Engineer: The target is a bacterial PIN domain-containing protein: MRILLDTHIFLWFISGDTRLLSDLRDAIRDQENEVYLSSVSIWEAIVKYQLGKLPLPEHPESYLPKQRDLHQISSLALDESSVLQLAKLPLLHRDPFDRMLICQTLQNGLTIATVDVAIRAYSVSVI

The starting nanobody, numbered sequentially along its chain, is: DVQLVESGGGLVQPGGSLRLSCAASESISFVFMMAWYRQGPGEQRELVAVIFLLGDTEYADSVKGRFTISRDNAKNMVYLLMSNLRPEDTAVYYCNRQFSGPWGQGTQVTVSS

Analyst: All structures and effects on binding here are computational calls from a modelled interface, not measurements.

Engineer: The first variant makes F52->I, L53->F and D56->V in the binder's CDR2. Their original contacts are unknown, since the starting design has no reliable placement. Is it predicted to bind less well than the start?

Analyst: Yes, its predicted binding is weaker. The variant has no reliable placement either, so contacts cannot explain why. The starting design remains the current lead.

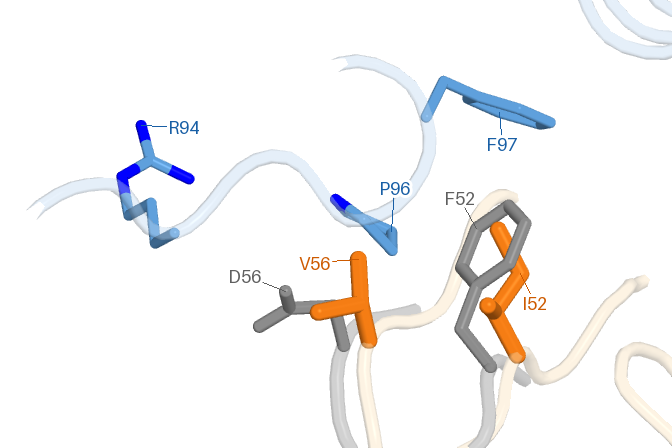
Binder edits F52->I and D56->V with target R94, P96 and F97, showing old side chains in gray, new ones in orange and target residues in blue. Throughout, dashed lines are the polar contacts of just the one model drawn; only those that persist from model to model count as bonds in the text.

Engineer: Are L54->G and E58->M, also at CDR2 positions with unknown contacts, harmful or helpful?

Analyst: Helpful, the prediction suggests, and this becomes the current lead. M58 rests against target K48 and L51, while G54 makes no lasting contact. Methionine plausibly suits leucine and lysine's hydrocarbon stem better than glutamate does, though either edit could be responsible.

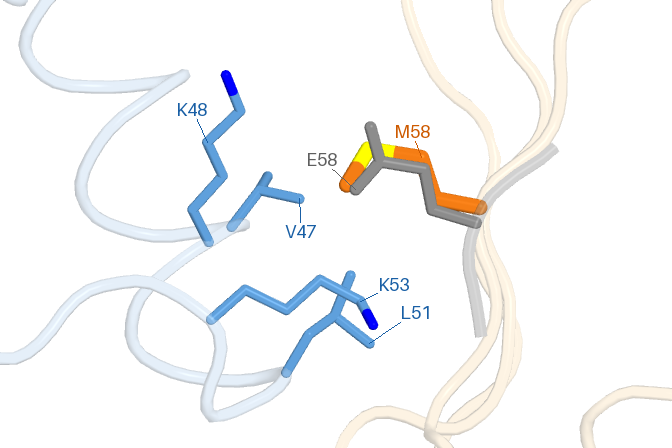
Binder edit E58->M with target V47, K48, L51 and K53.

Engineer: Binder F32 in CDR1 sits against target W43, P96, F97 and M100, and R97 in CDR3 grazes target W43. What would you anticipate from F32->R with R97->N?

Analyst: A large predicted decline, with no dependable pose. Putting a charge into that hydrophobic cluster is a likely cause, although R97->N may contribute.

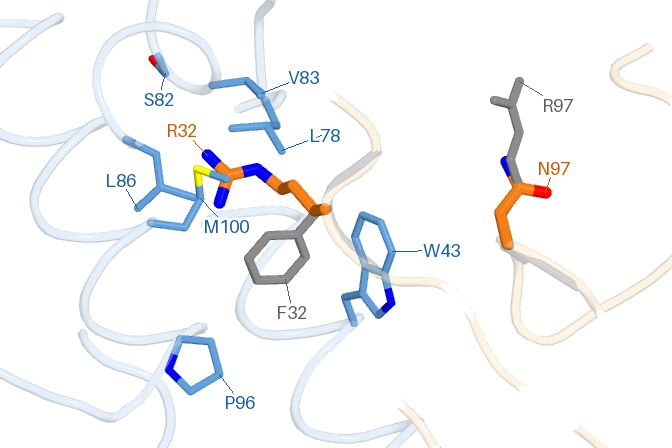
Binder edits F32->R and R97->N, overlaid on the earlier pose, with target W43, L86, P96 and M100.

Engineer: Binder L53 brushes target L86, F99 lies against target W43, I46 and V47, and S100 has no consistent partner. Would dropping the L53->V, F99->M, S100->G variant mean missing a better predicted binder?

Analyst: No, drop it; predicted binding declines. Its placement is uncertain, leaving no contacts to single out a cause.

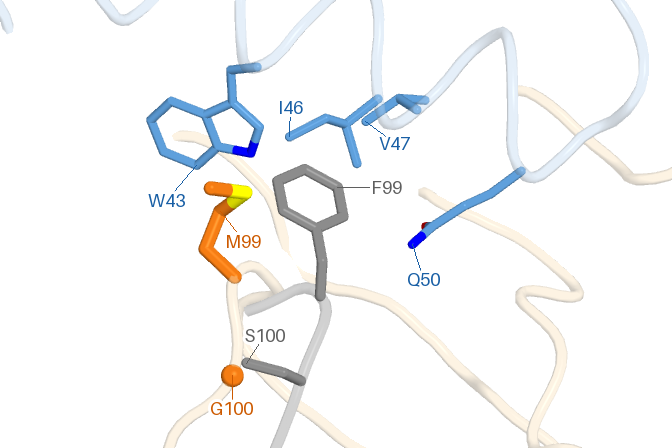
Binder edits F99->M and S100->G with target W43, I46, V47 and Q50.

Engineer: Binder F30 grazes target V83, while F32 and F99 hold hydrophobic patches around target W43. Is it correct that F30->L, F32->Y and F99->Y together outperform the current lead?

Analyst: Incorrect; the variant is predicted to underperform badly and has no settled pose. The tyrosine hydroxyls may be costly to bury among nonpolar side chains.

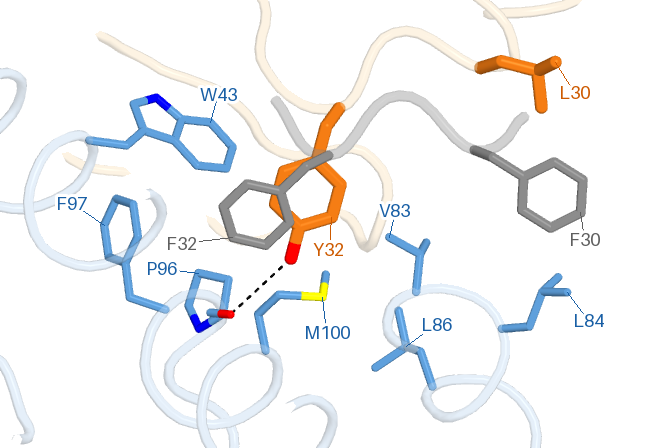
Binder edits F32->Y and F30->L with target W43, V83, F97 and M100.

Engineer: Binder M33 leans on target W43 and V47, and D56 skims target R94 and P96. True or false: M33->S with D56->W weakens predicted binding.

Analyst: True, it is predicted to be much weaker, and the pose becomes unreliable. Serine may leave a hydrophobic gap, or tryptophan may crowd the target loop.

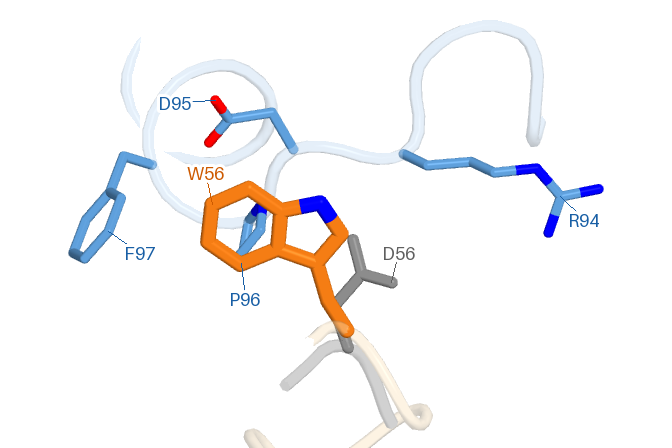
Binder edit D56->W with target R94, D95, P96 and F97.

Engineer: Binder V50 and L53 lightly touch target V47 and L86, respectively. Is the variant with V50->L and L53->W expected to bind less well than the current lead?

Analyst: Yes, its predicted binding is far poorer, with no trustworthy placement. Both edits add bulk, perhaps more than fits.

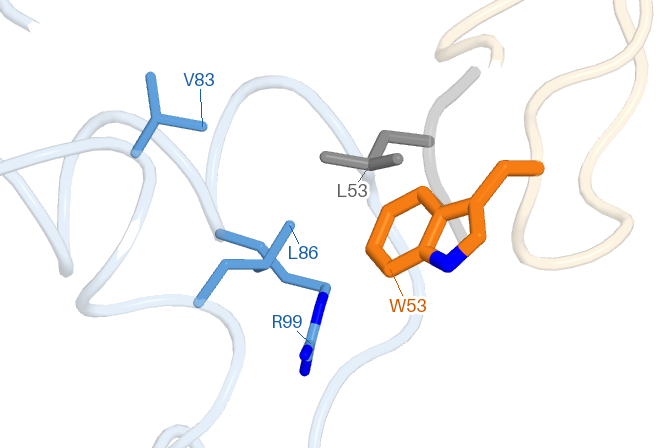
Binder edit L53->W with target V83, L86 and R99.

Engineer: Binder L53 just reaches target L86, while Q98 and S100 in CDR3 have no stable partners. Is combining L53->V, Q98->I and S100->G harmful or helpful?

Analyst: Very helpful, by prediction, making this the current lead. V53 meets target V83, I98 covers target I46 and V47, and G100 stays unengaged. Binder F30 gains target E80, and F32 trades target P96 for V40 and L78, while M58 loses target K48 and L51. The edits at 53 and 100 also appeared in a losing variant, so I suspect I98, which brings a branched nonpolar side chain to a matching surface. That variant also changed F99, however, so the comparison is imperfect.

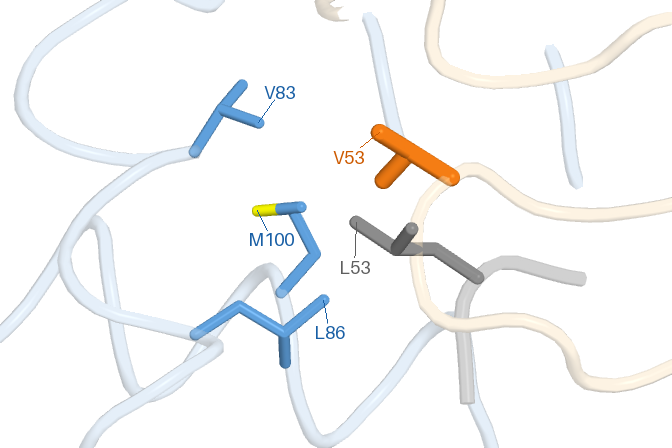
Binder edit L53->V with target V83, L86 and M100.

Engineer: Binder F30 now contacts target E80, V83 and L84, and I98 covers target I46 and V47. What would you anticipate from F30->H with I98->L?

Analyst: A steep predicted decline, without a dependable pose. Histidine may be too polar for its patch, or isoleucine's particular branching may matter.

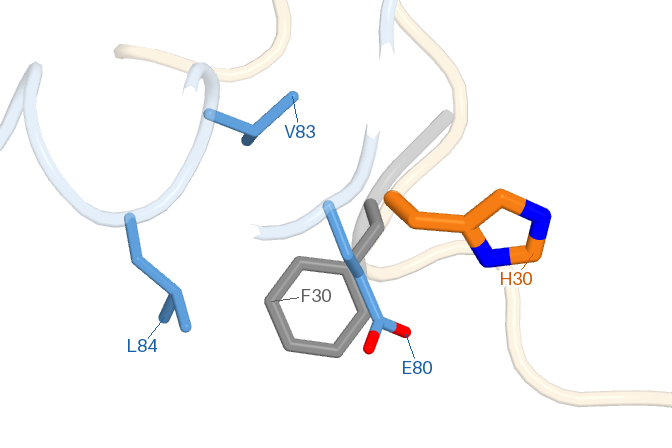
Binder edit F30->H, overlaid on the earlier pose, with target E80, V83 and L84.

Engineer: Binder F52 rests against target P96 and F97, and D56 against that same proline. I'm tempted to skip F52->W with D56->G. Would I miss a better predicted binder?

Analyst: No, predicted binding falls sharply and the placement is uncertain. The larger ring might not fit, while glycine removes a contacting side chain and may loosen CDR2.

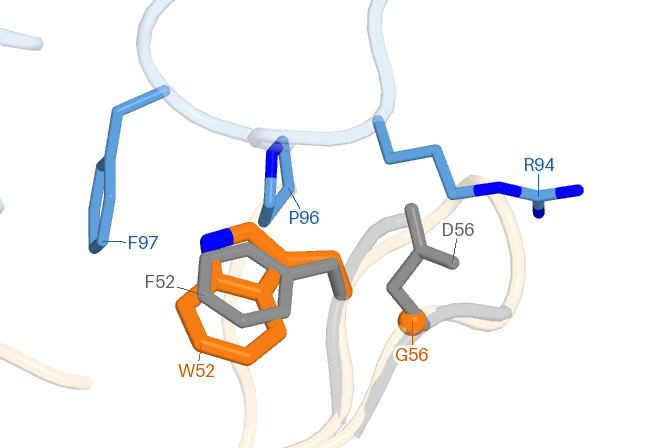
Binder edits F52->W and D56->G, overlaid on the earlier pose, with target R94, P96 and F97.

Engineer: Binder F30 lies along target E80, V83 and L84, G54 grazes target L86, and F99 contacts target I46 and E61. Is it correct that F30->Y, G54->W and F99->K together beat the current lead?

Analyst: Incorrect; the variant is predicted to fall far behind, with no convincing pose. Tryptophan may overfill the space at 54, and lysine may suit target I46 poorly despite the nearby glutamate.

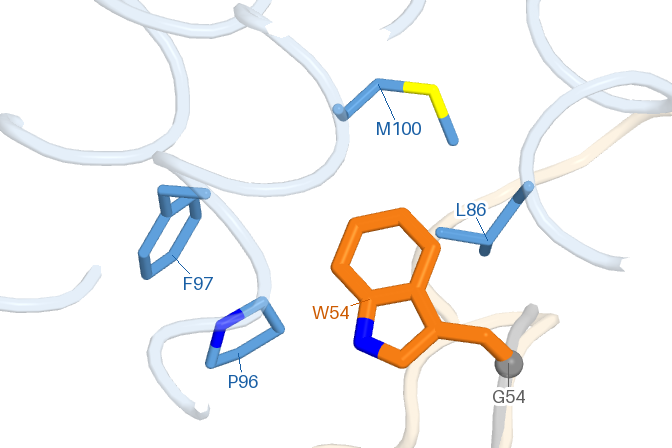
Binder edit G54->W, overlaid on the earlier pose, with target L86, P96, F97 and M100.

Engineer: Binder M58 touches target V47, I98 touches target I46 and V47, and G100 has no steady partner. True or false: M58->E, I98->N and G100->S together weaken predicted binding.

Analyst: True, predicted binding is much weaker and no clear pose emerges. Polar replacements around target V47 probably give up favorable hydrophobic burial.

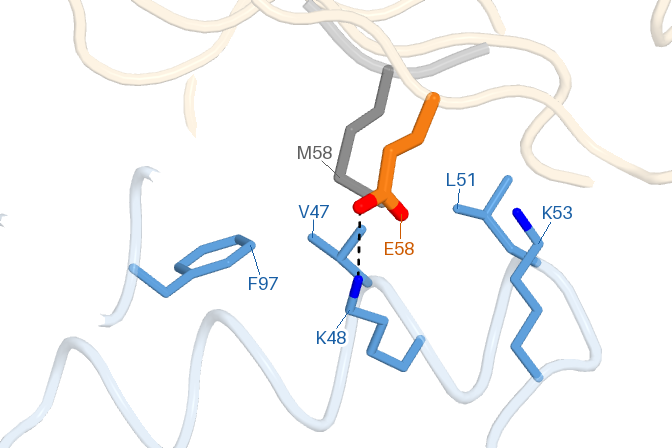
Binder edit M58->E with target V47, K48, L51 and K53.

Engineer: Binder F32 nestles among target V40, W43, L78, F97 and M100. F52 contacts target P96 and F97, and F99 target I46 and E61. Would F32->L, F52->L and F99->H together be expected to weaken binding?

Analyst: Yes, the variant is predicted to bind much less well, and the placement is doubtful. Leucines keep the hydrophobicity but may not fill the space of flat rings, though the histidine could also be responsible.

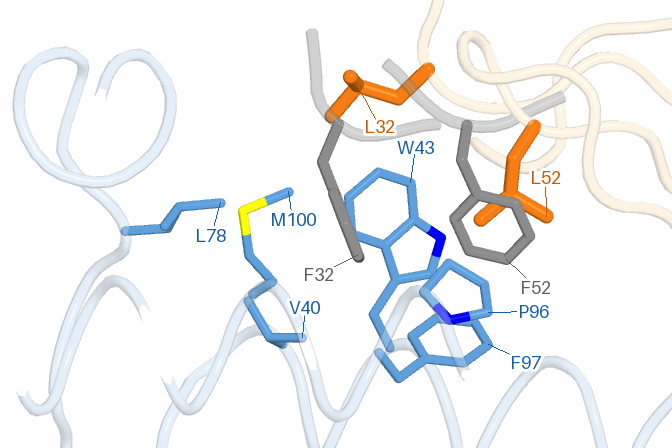
Binder edits F32->L and F52->L with target V40, W43, P96, F97 and M100.

Engineer: Binder F30 covers target V83 and its neighbors, F32 occupies the cluster around target W43, and Y59 skims target L51 and K53. Is F30->L with F32->W and Y59->P harmful or helpful?

Analyst: Very harmful, the prediction suggests, with no reliable pose. Tryptophan could be oversized at 32, and proline could disrupt the binder's strand at 59.

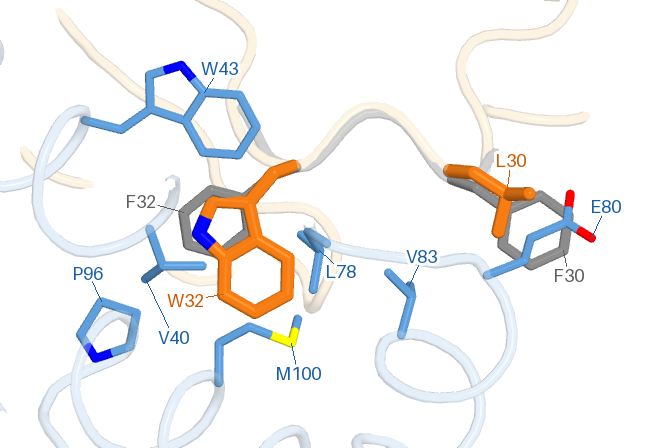
Binder edits F32->W and F30->L, overlaid on the earlier pose, with target W43, L78, V83 and M100.

Engineer: What would you anticipate from F30->K with F52->I? The binder's ring at 30 contacts target E80, V83 and L84, and the one at 52 target P96 and F97.

Analyst: A predicted decline. K30 keeps only target E80, while I52 retains its partners and binder M58 regains target L51. Lysine's nearness to glutamate seemingly fails to repay the lost hydrophobic contact, though I52 may also fit less snugly.

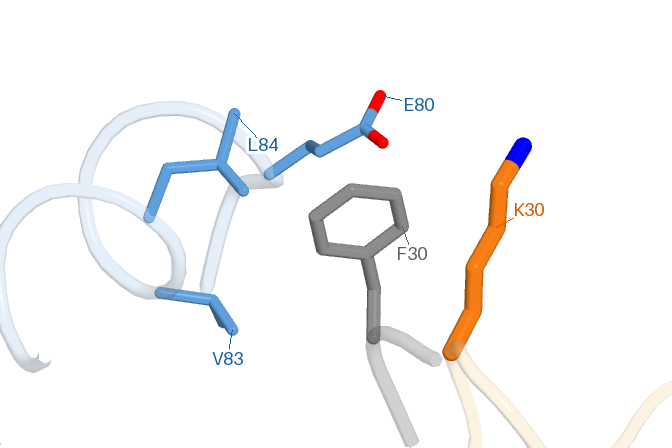
Binder edit F30->K with target E80, V83 and L84.

Engineer: Binder V50 brushes target V47, and D56 rests against target P96. Would dropping V50->L with D56->S mean missing a better predicted binder?

Analyst: No, predicted binding drops a long way. L50 presses against target V47 and S56 keeps the proline contact. In the binder's framework, Y37 gains target Q50 but L47 loses target V47. These modest shifts don't explain so large a loss.

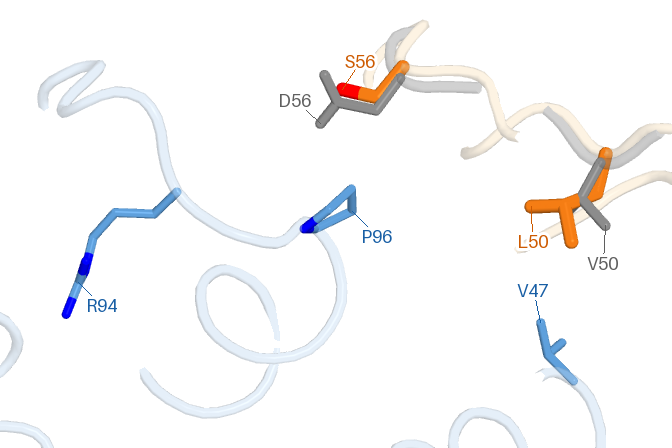
Binder edits D56->S and V50->L with target V47, R94 and P96.

Engineer: Binder V53 contacts target V83, and I98 target I46 and V47. Is it correct that V53->L with I98->N outperforms the current lead?

Analyst: Incorrect; it is predicted to underperform. L53 only grazes target L86, and N98 shifts to target W43. Binder F30 loses target E80, and F32 trades target V40 and L78 for P96, while V50 and M58 gain target V47 and K48, respectively. Losing isoleucine's nonpolar cover is a plausible cause.

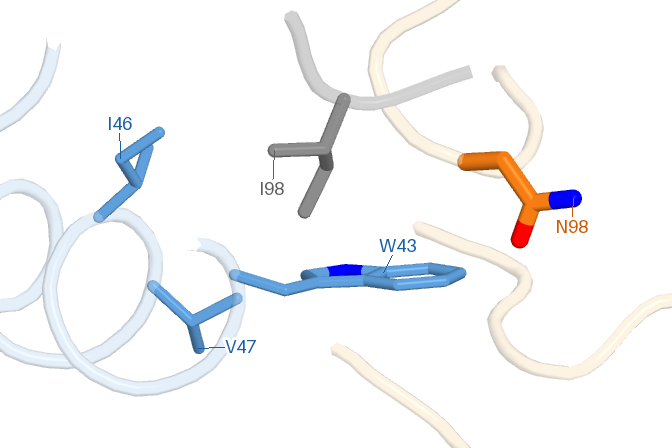
Binder edit I98->N with target W43, I46 and V47.

Engineer: Binder V53 and D56 sit against target V83 and P96, respectively. True or false: V53->M with D56->Y weakens predicted binding.

Analyst: True, it is predicted to be far weaker, with no settled placement. Both replacements are larger, so crowding is possible.

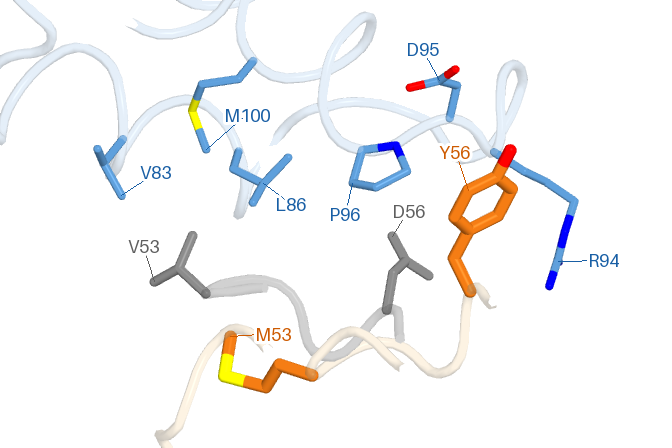
Binder edits D56->Y and V53->M with target V83, L86, R94 and P96.

Engineer: Binder F30 contacts target E80, V83 and L84, V53 target V83, and F99 target I46 and E61. Is the variant with F30->L, V53->L and F99->M expected to bind less well than the current lead?

Analyst: No, it is predicted to bind better, and this becomes the current lead. L30 and M99 keep their predecessors' partners, and L53 settles against target L86. Binder M58 regains target K48 and L51, while F32 loses target V40 and L78, and M33 loses target V47. Nonpolar chains may adapt well to these helical surfaces. Each edit's new residue also featured in a losing variant, so context seems to matter and none earns sole credit.

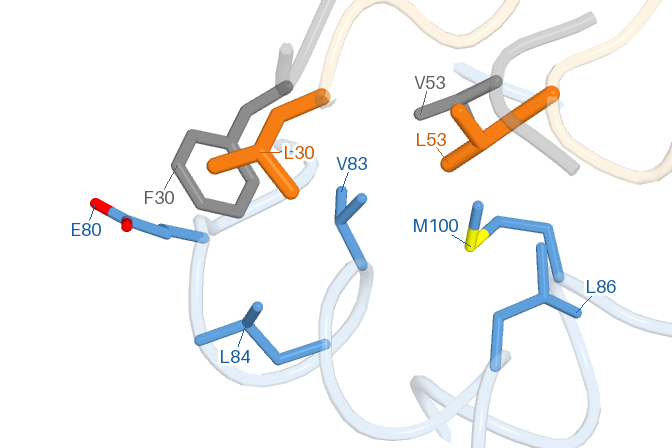
Binder edits F30->L and V53->L with target E80, V83, L84 and L86.

Engineer: Which design is best overall?

Analyst: That last variant, predicted to bind far better than the start through a confidently modelled interface. It carries F30->L, L54->G, E58->M, Q98->I, F99->M and S100->G, with leucine restored at 53: DVQLVESGGGLVQPGGSLRLSCAASESISLVFMMAWYRQGPGEQRELVAVIFLGGDTMYADSVKGRFTISRDNAKNMVYLLMSNLRPEDTAVYYCNRIMGGPWGQGTQVTVSS

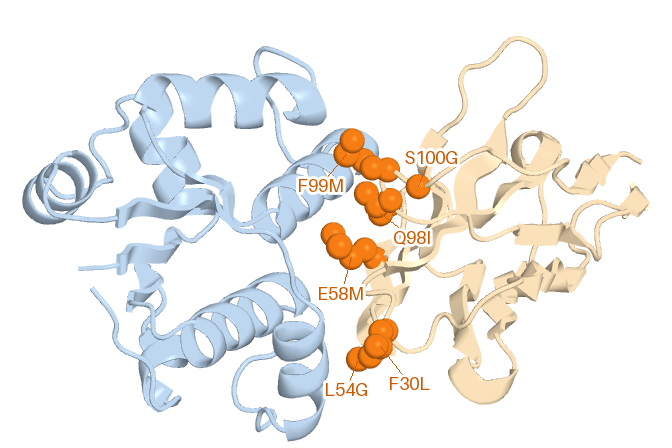
The final complex, with the target pale blue, the binder pale orange and side chains that differ from the start as orange spheres.

Engineer: What does this target want from a binder?

Analyst: The predictions favor well-fitted hydrophobic side chains. At the center, binder F32 meets target W43, F97 and M100, with M33 alongside, while F52 covers target P96 and F97. Around them, the favored binder residues are L30 against target V83 and L84, L53 against target L86, M58 against target V47, K48 and L51, and I98 and M99 over target I46.

Polar residues help complete the modelled interface: binder D56 rests against target P96, framework Y37 hydrogen-bonds to target Q50, and framework D61 forms a salt bridge with target K53.

The predictions disfavor replacing binder F32, F52 or D56, putting polar or charged groups at 30, 33, 58, 98 or 99, and adding bulk at 50, 53 or 54 beyond the final residues. Since every variant combined edits, these preferences remain inferences.